User: The target is a metal-binding protein from Alphaproteobacteria, and the sequence here may be only one domain of it. The binder is an antibody Fv. Where does it sit?

Target: MQNDPQSSAESELLVCVKCRRGPEAPADDRRPGRRLYDRLCALGPPAGVRLRAVECLQNCEAGCTVALRGAGRWTYVYGQLDDEAHAETLLDGAGRYHATADGLIPWRERPEHFKRNCVARVPPATFPDPLQETDQ
Starting design, heavy chain then light chain: VH: QVQLQESGPGLVKPSETLSLTCTVSGFSLSKQLWSWIRQPPGKGLEWIGYIFSDGLTKFHSPLKSRVTISVDTSKNQFSLKLSSVTAADTAVYYCAKIPGGYDPYSTSNTYKGYWGQGTLVTVSS VL: DIQMTQSPSSLSASVGDRVTITCRASENIINWLAWYQQKQGKAPKLLLYAGSNLEDGVPSRFSGSGSGTDYTLTISSLQPEDFATYFCQHLFKSPRTFGQGTKLEIK

Computed backbone of the complex, before any changes:
Amino acid sequence: MQNDPQSSAESELLVCVKCRRGPEAPADDRRPGRRLYDRLCALGPPAGVRLRAVECLQNCEAGCTVALRGAGRWTYVYGQLDDEAHAETLLDGAGRYHATADGLIPWRERPEHFKRNCVARVPPATFPDPLQETDQ
Amino acid sequence: QVQLQESGPGLVKPSETLSLTCTVSGFSLSKQLWSWIRQPPGKGLEWIGYIFSDGLTKFHSPLKSRVTISVDTSKNQFSLKLSSVTAADTAVYYCAKIPGGYDPYSTSNTYKGYWGQGTLVTVSS
Amino acid sequence: DIQMTQSPSSLSASVGDRVTITCRASENIINWLAWYQQKQGKAPKLLLYAGSNLEDGVPSRFSGSGSGTDYTLTISSLQPEDFATYFCQHLFKSPRTFGQGTKLEIK
């Protein structure tokens, strides 16, 4: 697994496998989040993107939820994902995310779902505090 | 040894339904995508659609209204039905597992591709 | 739909030649591309997946390169068994369309 460190800085697609669409909690393998995860695994991730299951992203009742992250990149949390409609869209977005240095996909290149359904974004750990001026 | 084998009638009358079954041996259908592709004689390859083992399908848009793909995991088989056929549907039909993205952390071999040998289906009165 | 355009549509070459076949996608497919070899009367055989990864059992004279919209299959030293039709296919999203094919003929 040895690659150029800058070009091989891995991105992760974290998939909540416990997400559901209503008050019922179906068996784990029937939950929309688990079905989404299984379909993403069958399709396979784009180069440089690692699929990972997580048990909760604290958005489980608002449709399927995922997070995209990578070293030096902004972390994005997306909700309202549909396990039947969005698996390919999500891998499209994950690949585009990974192709950027900072996780900021140009607006015109973002999948439509990513434009409207960002729950949160979090800067990388080295992001300067906007309220502190380093030359002042 | 993974093998895919198409079966079904080689001759179908216009306006009737083309029906094919793919039997998979040496590999489980579970948690994989299974595809149908066709090739008219002397022409290129046309992706028809896929089915995920839980029943989710995606189809080539022009064919969507005429295509059904189904899976029977107990028989390790998946099937194609194409309704209202015309001479334009004459082709060699392949079942296949098309490679997915490569995931070095996965043991599922999603990146591997397998094809059946193909079966010619002729649409003729 | 993503259109896959191969060039050339046919080419003649001699054993030992270096051969290059190109595939252009109508939009960025992020290295989600497979290359296939199809001999007359046979099913396609996978050569490369995810742009440049060699399928098991495929000779190392086959290689893939490219990124974004432009991808290349190279055969470094053509052998008699390599005369066939070659197809690219994107695997990025549905429909998973193929290029038109490139027929490689012996000179």

Expert: It covers a mostly helical surface with a greasy center, the target's A42, L43, P45, P46 and L91, ringed by charge: R39 and R96 are basic, E88 and D92 acidic. The heavy chain lies over R39 to P45 and also reaches E10 and R50, while the light chain covers P45, P46 and E88 to R96. Numbers run sequentially along each chain. The structures, and the direction of every binding change, are computer predictions that no measurement has confirmed.

User: Start with two heavy-chain swaps, Y50K + G100Y. What happens?

Expert: In the baseline, heavy-chain Y50 hydrogen-bonds to the target's E88, and heavy-chain G100 makes only slight contact with L43. The double mutant is computed to be unfavorable, so the baseline stays. K50 does form a salt bridge with E88, and Y100 rests against L43 and L91. However, heavy-chain K31 loses its salt bridge with D38, and D103 and T110 lose their contacts with P45 and A42. Those losses may outweigh the gains.

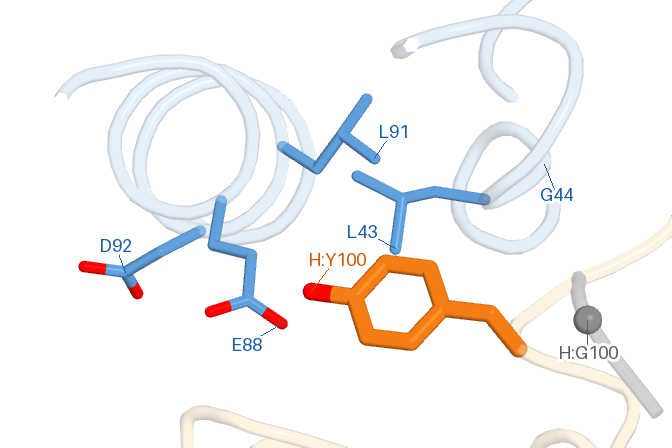
Heavy-chain G100Y, old side chain gray and new one orange, near the target's L43, G44, E88, L91 and D92 in blue. Only one of the repeated predictions is pictured each time, with dashes for its possible hydrogen bonds; the text follows the consensus of the predictions, so the two can differ.

User: Now heavy-chain T110D + light-chain I30V?

Expert: Heavy-chain T110 touches the target's A42, and light-chain I30 lies against G95 and R96. This mutant scores below the baseline, which is kept. D110 has no steady contact, perhaps because a charged side chain gains little beside an alanine. V30 now touches P46 and G95. Heavy-chain Y105 also loses its hydrogen bond to E10, and the two swaps can't be judged separately.

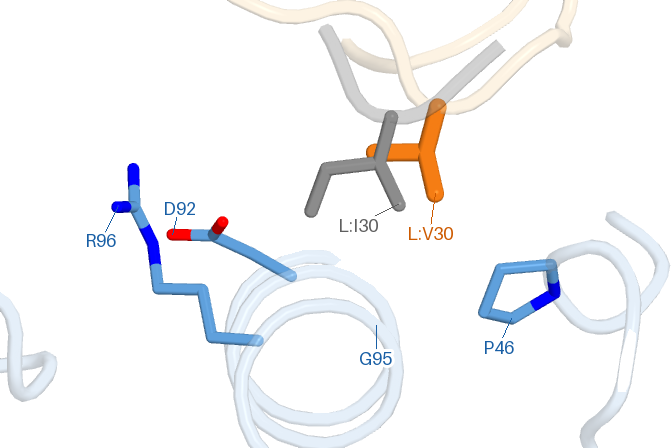
Light-chain I30V beside the target's P46, D92, G95 and R96.

User: What about heavy-chain G101L + light-chain R96P?

Expert: Heavy-chain G101 shares a backbone-to-backbone hydrogen bond with the target's L43, and light-chain R96 forms a salt bridge with E88. The pair is predicted to be very harmful, and the baseline stands. The model gives no reliable placement, so new contacts can't be read. One plausible factor is that proline has no charge to offer E88.

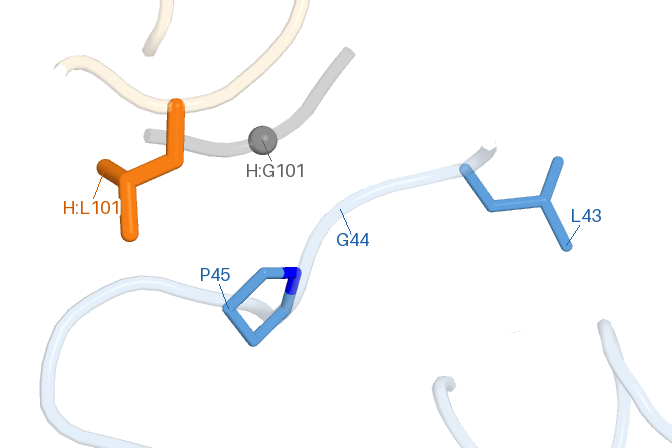
Heavy-chain G101L laid onto the earlier design's pose, near the target's L43, G44 and P45.

User: And Y105W in the heavy chain, on its own?

Expert: Y105 hydrogen-bonds to the target's E10 and lies against E10 and R50. The swap is predicted to be harmless, scoring about level with the baseline, and it isn't carried forward. W105 keeps the contact with both residues but loses the hydrogen bond. Another large aromatic ring probably fills much the same role.

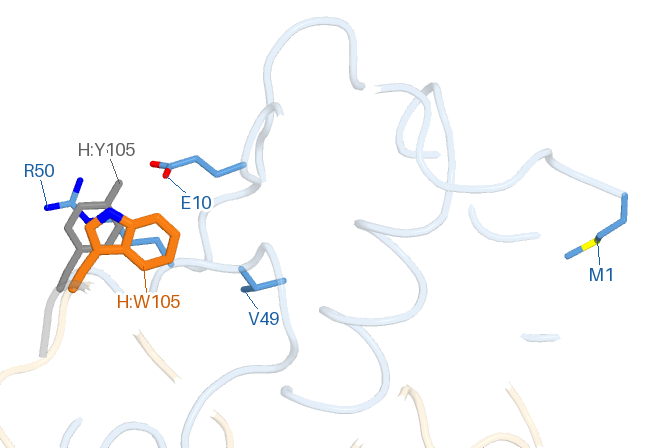
Heavy-chain Y105W near the target's M1, E10, V49 and R50.

User: Next, heavy-chain Y50V + K58N?

Expert: Y50 holds its hydrogen bond to the target's E88, while K58 only grazes E84. Together the swaps are computed to be unfavorable, and the baseline is unchanged. Neither V50 nor N58 keeps a steady contact. Valine's side chain can't hydrogen-bond to E88, which may be part of the cause, though K58N is not tested apart from it.

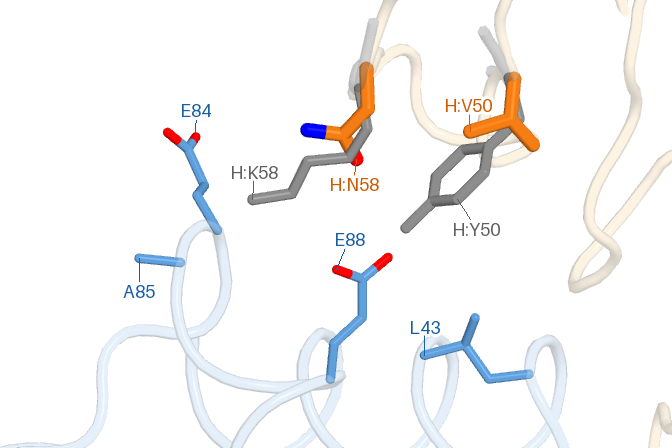
Heavy-chain Y50V and K58N near the target's L43, E84, A85 and E88.

User: Try heavy-chain L33V + F52L.

Expert: L33 sits against the target's A42 and L43, and F52 against D38, R39 and A42. This mutant scores above the baseline and replaces it, so V33 and L52 are carried forward. V33 keeps L43, and L52 keeps R39 and A42. The pose shifts: heavy-chain Y50 now lies against L43 and E88, and D54 adds a salt bridge with R30, while K31 loses its salt bridge with D38. The new Y50 and D54 contacts may explain the gain, but credit can't be divided between the swaps.

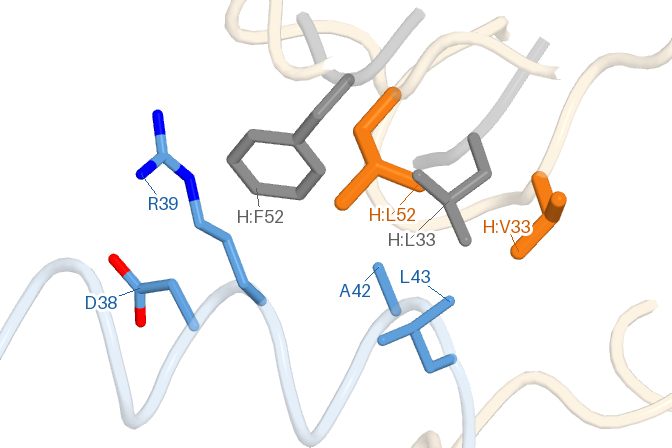
Heavy-chain F52L and L33V near the target's D38, R39, A42 and L43.

User: On that baseline, heavy-chain G100R + light-chain W32F?

Expert: G100 has no steady contact here, and light-chain W32 rests on the target's P45 and P46. The mutant is predicted to be harmful and is dropped. R100 does reach L43, L91 and the backbone of G44, but F32 keeps only P46, and heavy-chain Y102 loses C41 and P45. Phenylalanine's smaller ring may cover the prolines less well.

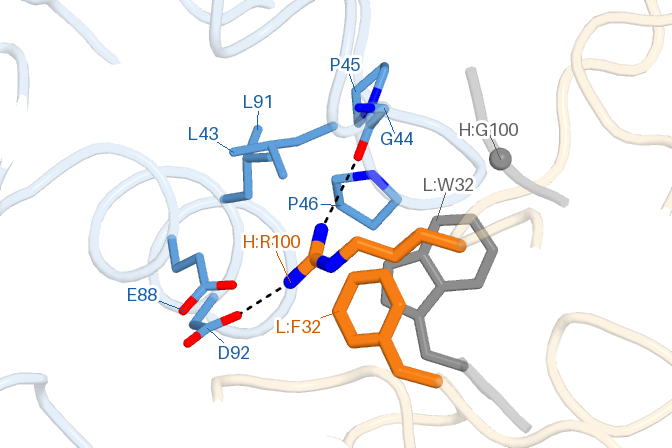
Light-chain W32F and heavy-chain G100R near the target's L43, G44, P45, P46, E88, L91 and D92.

User: Heavy-chain L52P + light-chain I30V?

Expert: L52 lies against the target's R39 and A42, and light-chain I30 against G95. The combination is computed to be strongly unfavorable, so the baseline holds. No trustworthy pose comes out of the model, and the contacts therefore can't say why.

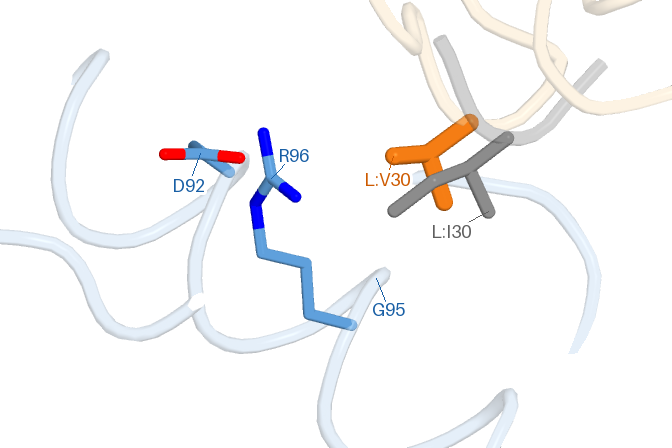
Light-chain I30V near the target's D92, G95 and R96.

User: Then heavy-chain K31M + L52Q?

Expert: K31 has only a faint contact with the target's A42, whereas L52 covers R39 and A42. The result scores far below the baseline, which remains. M31 stays loosely placed, and Q52 keeps R39 but loses A42. A polar glutamine is probably a poorer partner for that alanine, although V33 picks up A42 and the drop is larger than these contacts explain.

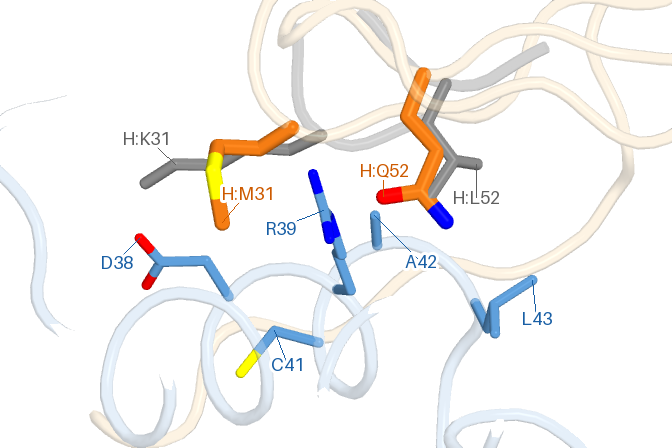
Heavy-chain L52Q and K31M near the target's D38, R39, C41, A42 and L43.

User: Heavy-chain D54S + light-chain N28T?

Expert: D54 forms salt bridges with the target's R30 and R39, and the backbone of light-chain N28 hydrogen-bonds to R96. This mutant is predicted to be highly harmful and goes no further. Neither S54 nor T28 has a steady contact. Serine has no charge to pair with the arginines, a likely contributor, but N28T may share the blame.

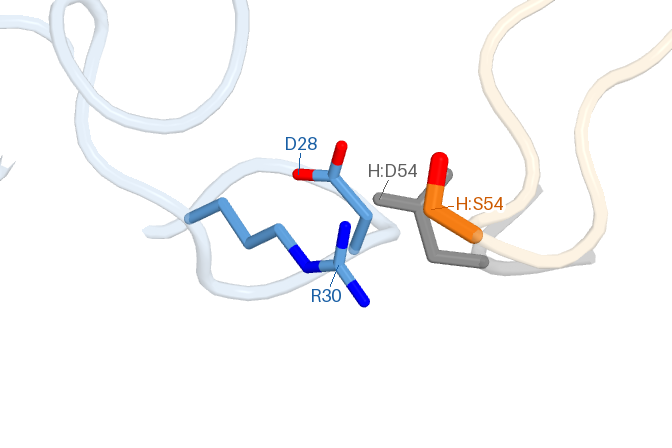
Heavy-chain D54S, with the old binder laid onto the new pose, near the target's D28 and R30.

User: Light-chain F92L alone?

Expert: F92 touches the target's D92 and R96. The swap is computed to be favorable, and L92 joins the baseline. Yet L92 keeps only the D92 contact, so the contacts don't explain the improvement.

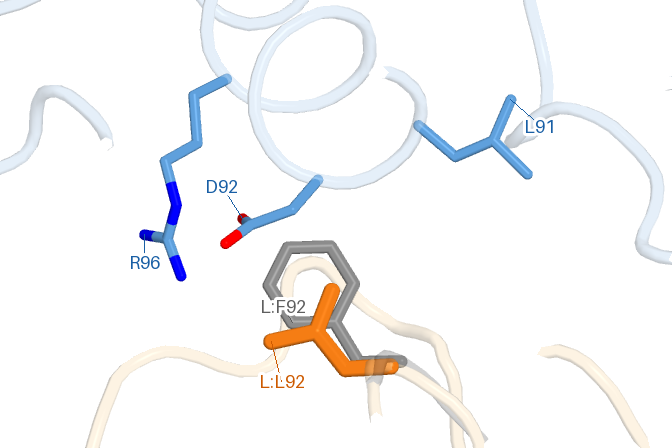
Light-chain F92L near the target's L91, D92 and R96.

User: And light-chain W32R?

Expert: W32 covers the target's P45, P46 and L91. Here the mutant comes out about even with the baseline, and W32 is retained. R32 hydrogen-bonds to the backbones of G44 and P45 and still touches P46. Those polar contacts may make up for the lost aromatic surface.

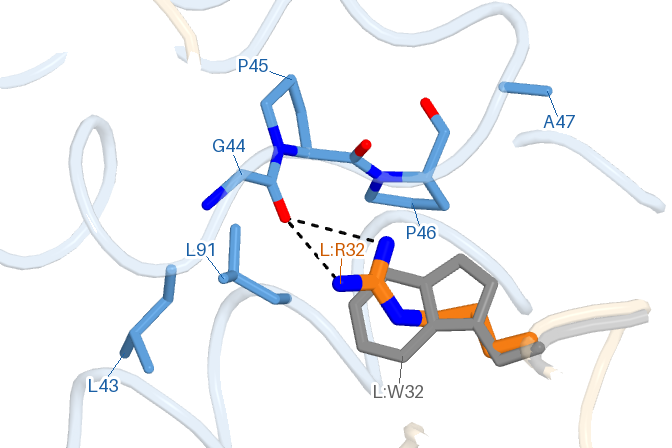
Light-chain W32R near the target's L43, G44, P45, P46, A47 and L91.

User: Heavy-chain L52F + light-chain I30N?

Expert: L52 lies on the target's R39 and A42, and I30 on G95 and R96. This pair is predicted to be helpful, so F52 and N30 enter the baseline. F52 reaches L43 as well as R39 and A42, and N30 hydrogen-bonds to the backbone of G95. The pose shifts again, restoring heavy-chain G101's bond with L43. The larger ring at 52 and the polar side chain at 30 both plausibly help, but their shares are unknown.

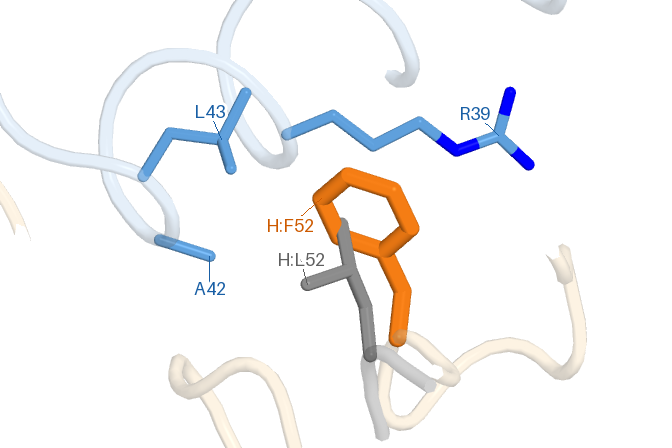
Heavy-chain L52F near the target's R39, A42 and L43.

User: Heavy-chain Y105F?

Expert: Y105 again hydrogen-bonds to the target's E10 and touches E10 and R50. Removing its hydroxyl is predicted to be harmless, with no clear change, so Y105 stays. F105 keeps R50 but loses E10, which suggests that the E10 bond adds little.

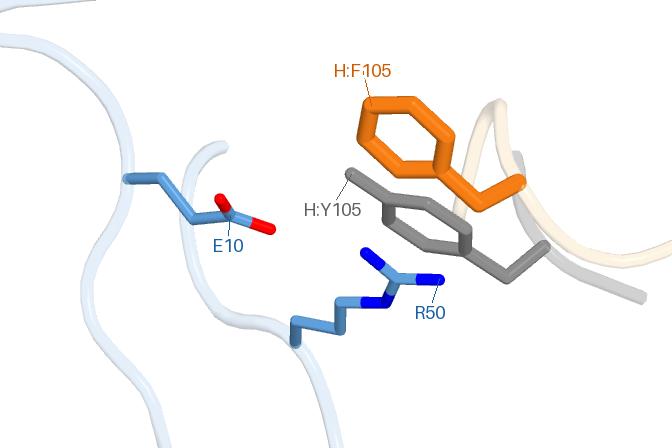
Heavy-chain Y105F near the target's E10 and R50.

User: Which design is best, and what does this target want from a binder?

Expert: The best is the current baseline, predicted to be far better than the start. It differs by L33V in the heavy chain and I30N + F92L in the light chain; heavy-chain position 52 is back to phenylalanine.

Final design, heavy chain then light chain: VH: QVQLQESGPGLVKPSETLSLTCTVSGFSLSKQVWSWIRQPPGKGLEWIGYIFSDGLTKFHSPLKSRVTISVDTSKNQFSLKLSSVTAADTAVYYCAKIPGGYDPYSTSNTYKGYWGQGTLVTVSS VL: DIQMTQSPSSLSASVGDRVTITCRASENINNWLAWYQQKQGKAPKLLLYAGSNLEDGVPSRFSGSGSGTDYTLTISSLQPEDFATYFCQHLLKSPRTFGQGTKLEIK

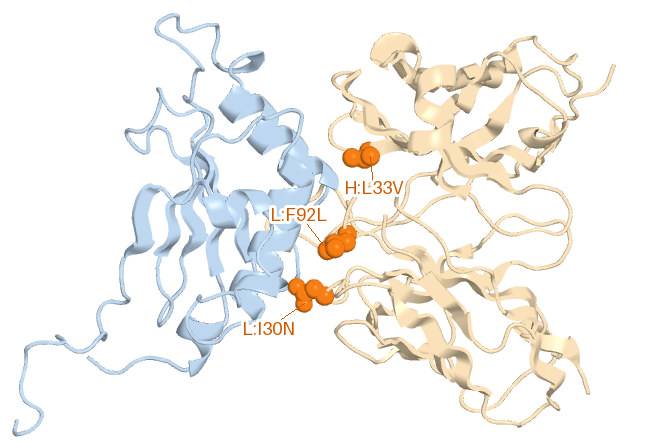
The whole final complex, target pale blue and binder pale orange, with the side chains that differ from the start as orange spheres.

The predictions favor a greasy center with charged and polar partners around it. In the heavy chain, position 52 wants a hydrophobic side chain, leucine or phenylalanine, against the target's R39 and A42; the mutants with proline or glutamine there fare far worse. V33 suits A42 and L43. Keep D54 for R39 and Y50 for E88, since every mutant that changes them scores lower, though always alongside another swap. Glycine looks safest at 100 and 101, with the same doubt. Position 105 accepts any of the three aromatics tried.

In the light chain, leucine at 92 is the clearest gain, because it is tested alone. N30 appears to suit G95 better than valine does, though its partners differ. Position 32 tolerates tryptophan or arginine, while R96 is worth keeping opposite E88. Above all, avoid giving up the charge facing R39 or the greasy cover over A42, and don't assume that an added contact means stronger predicted binding.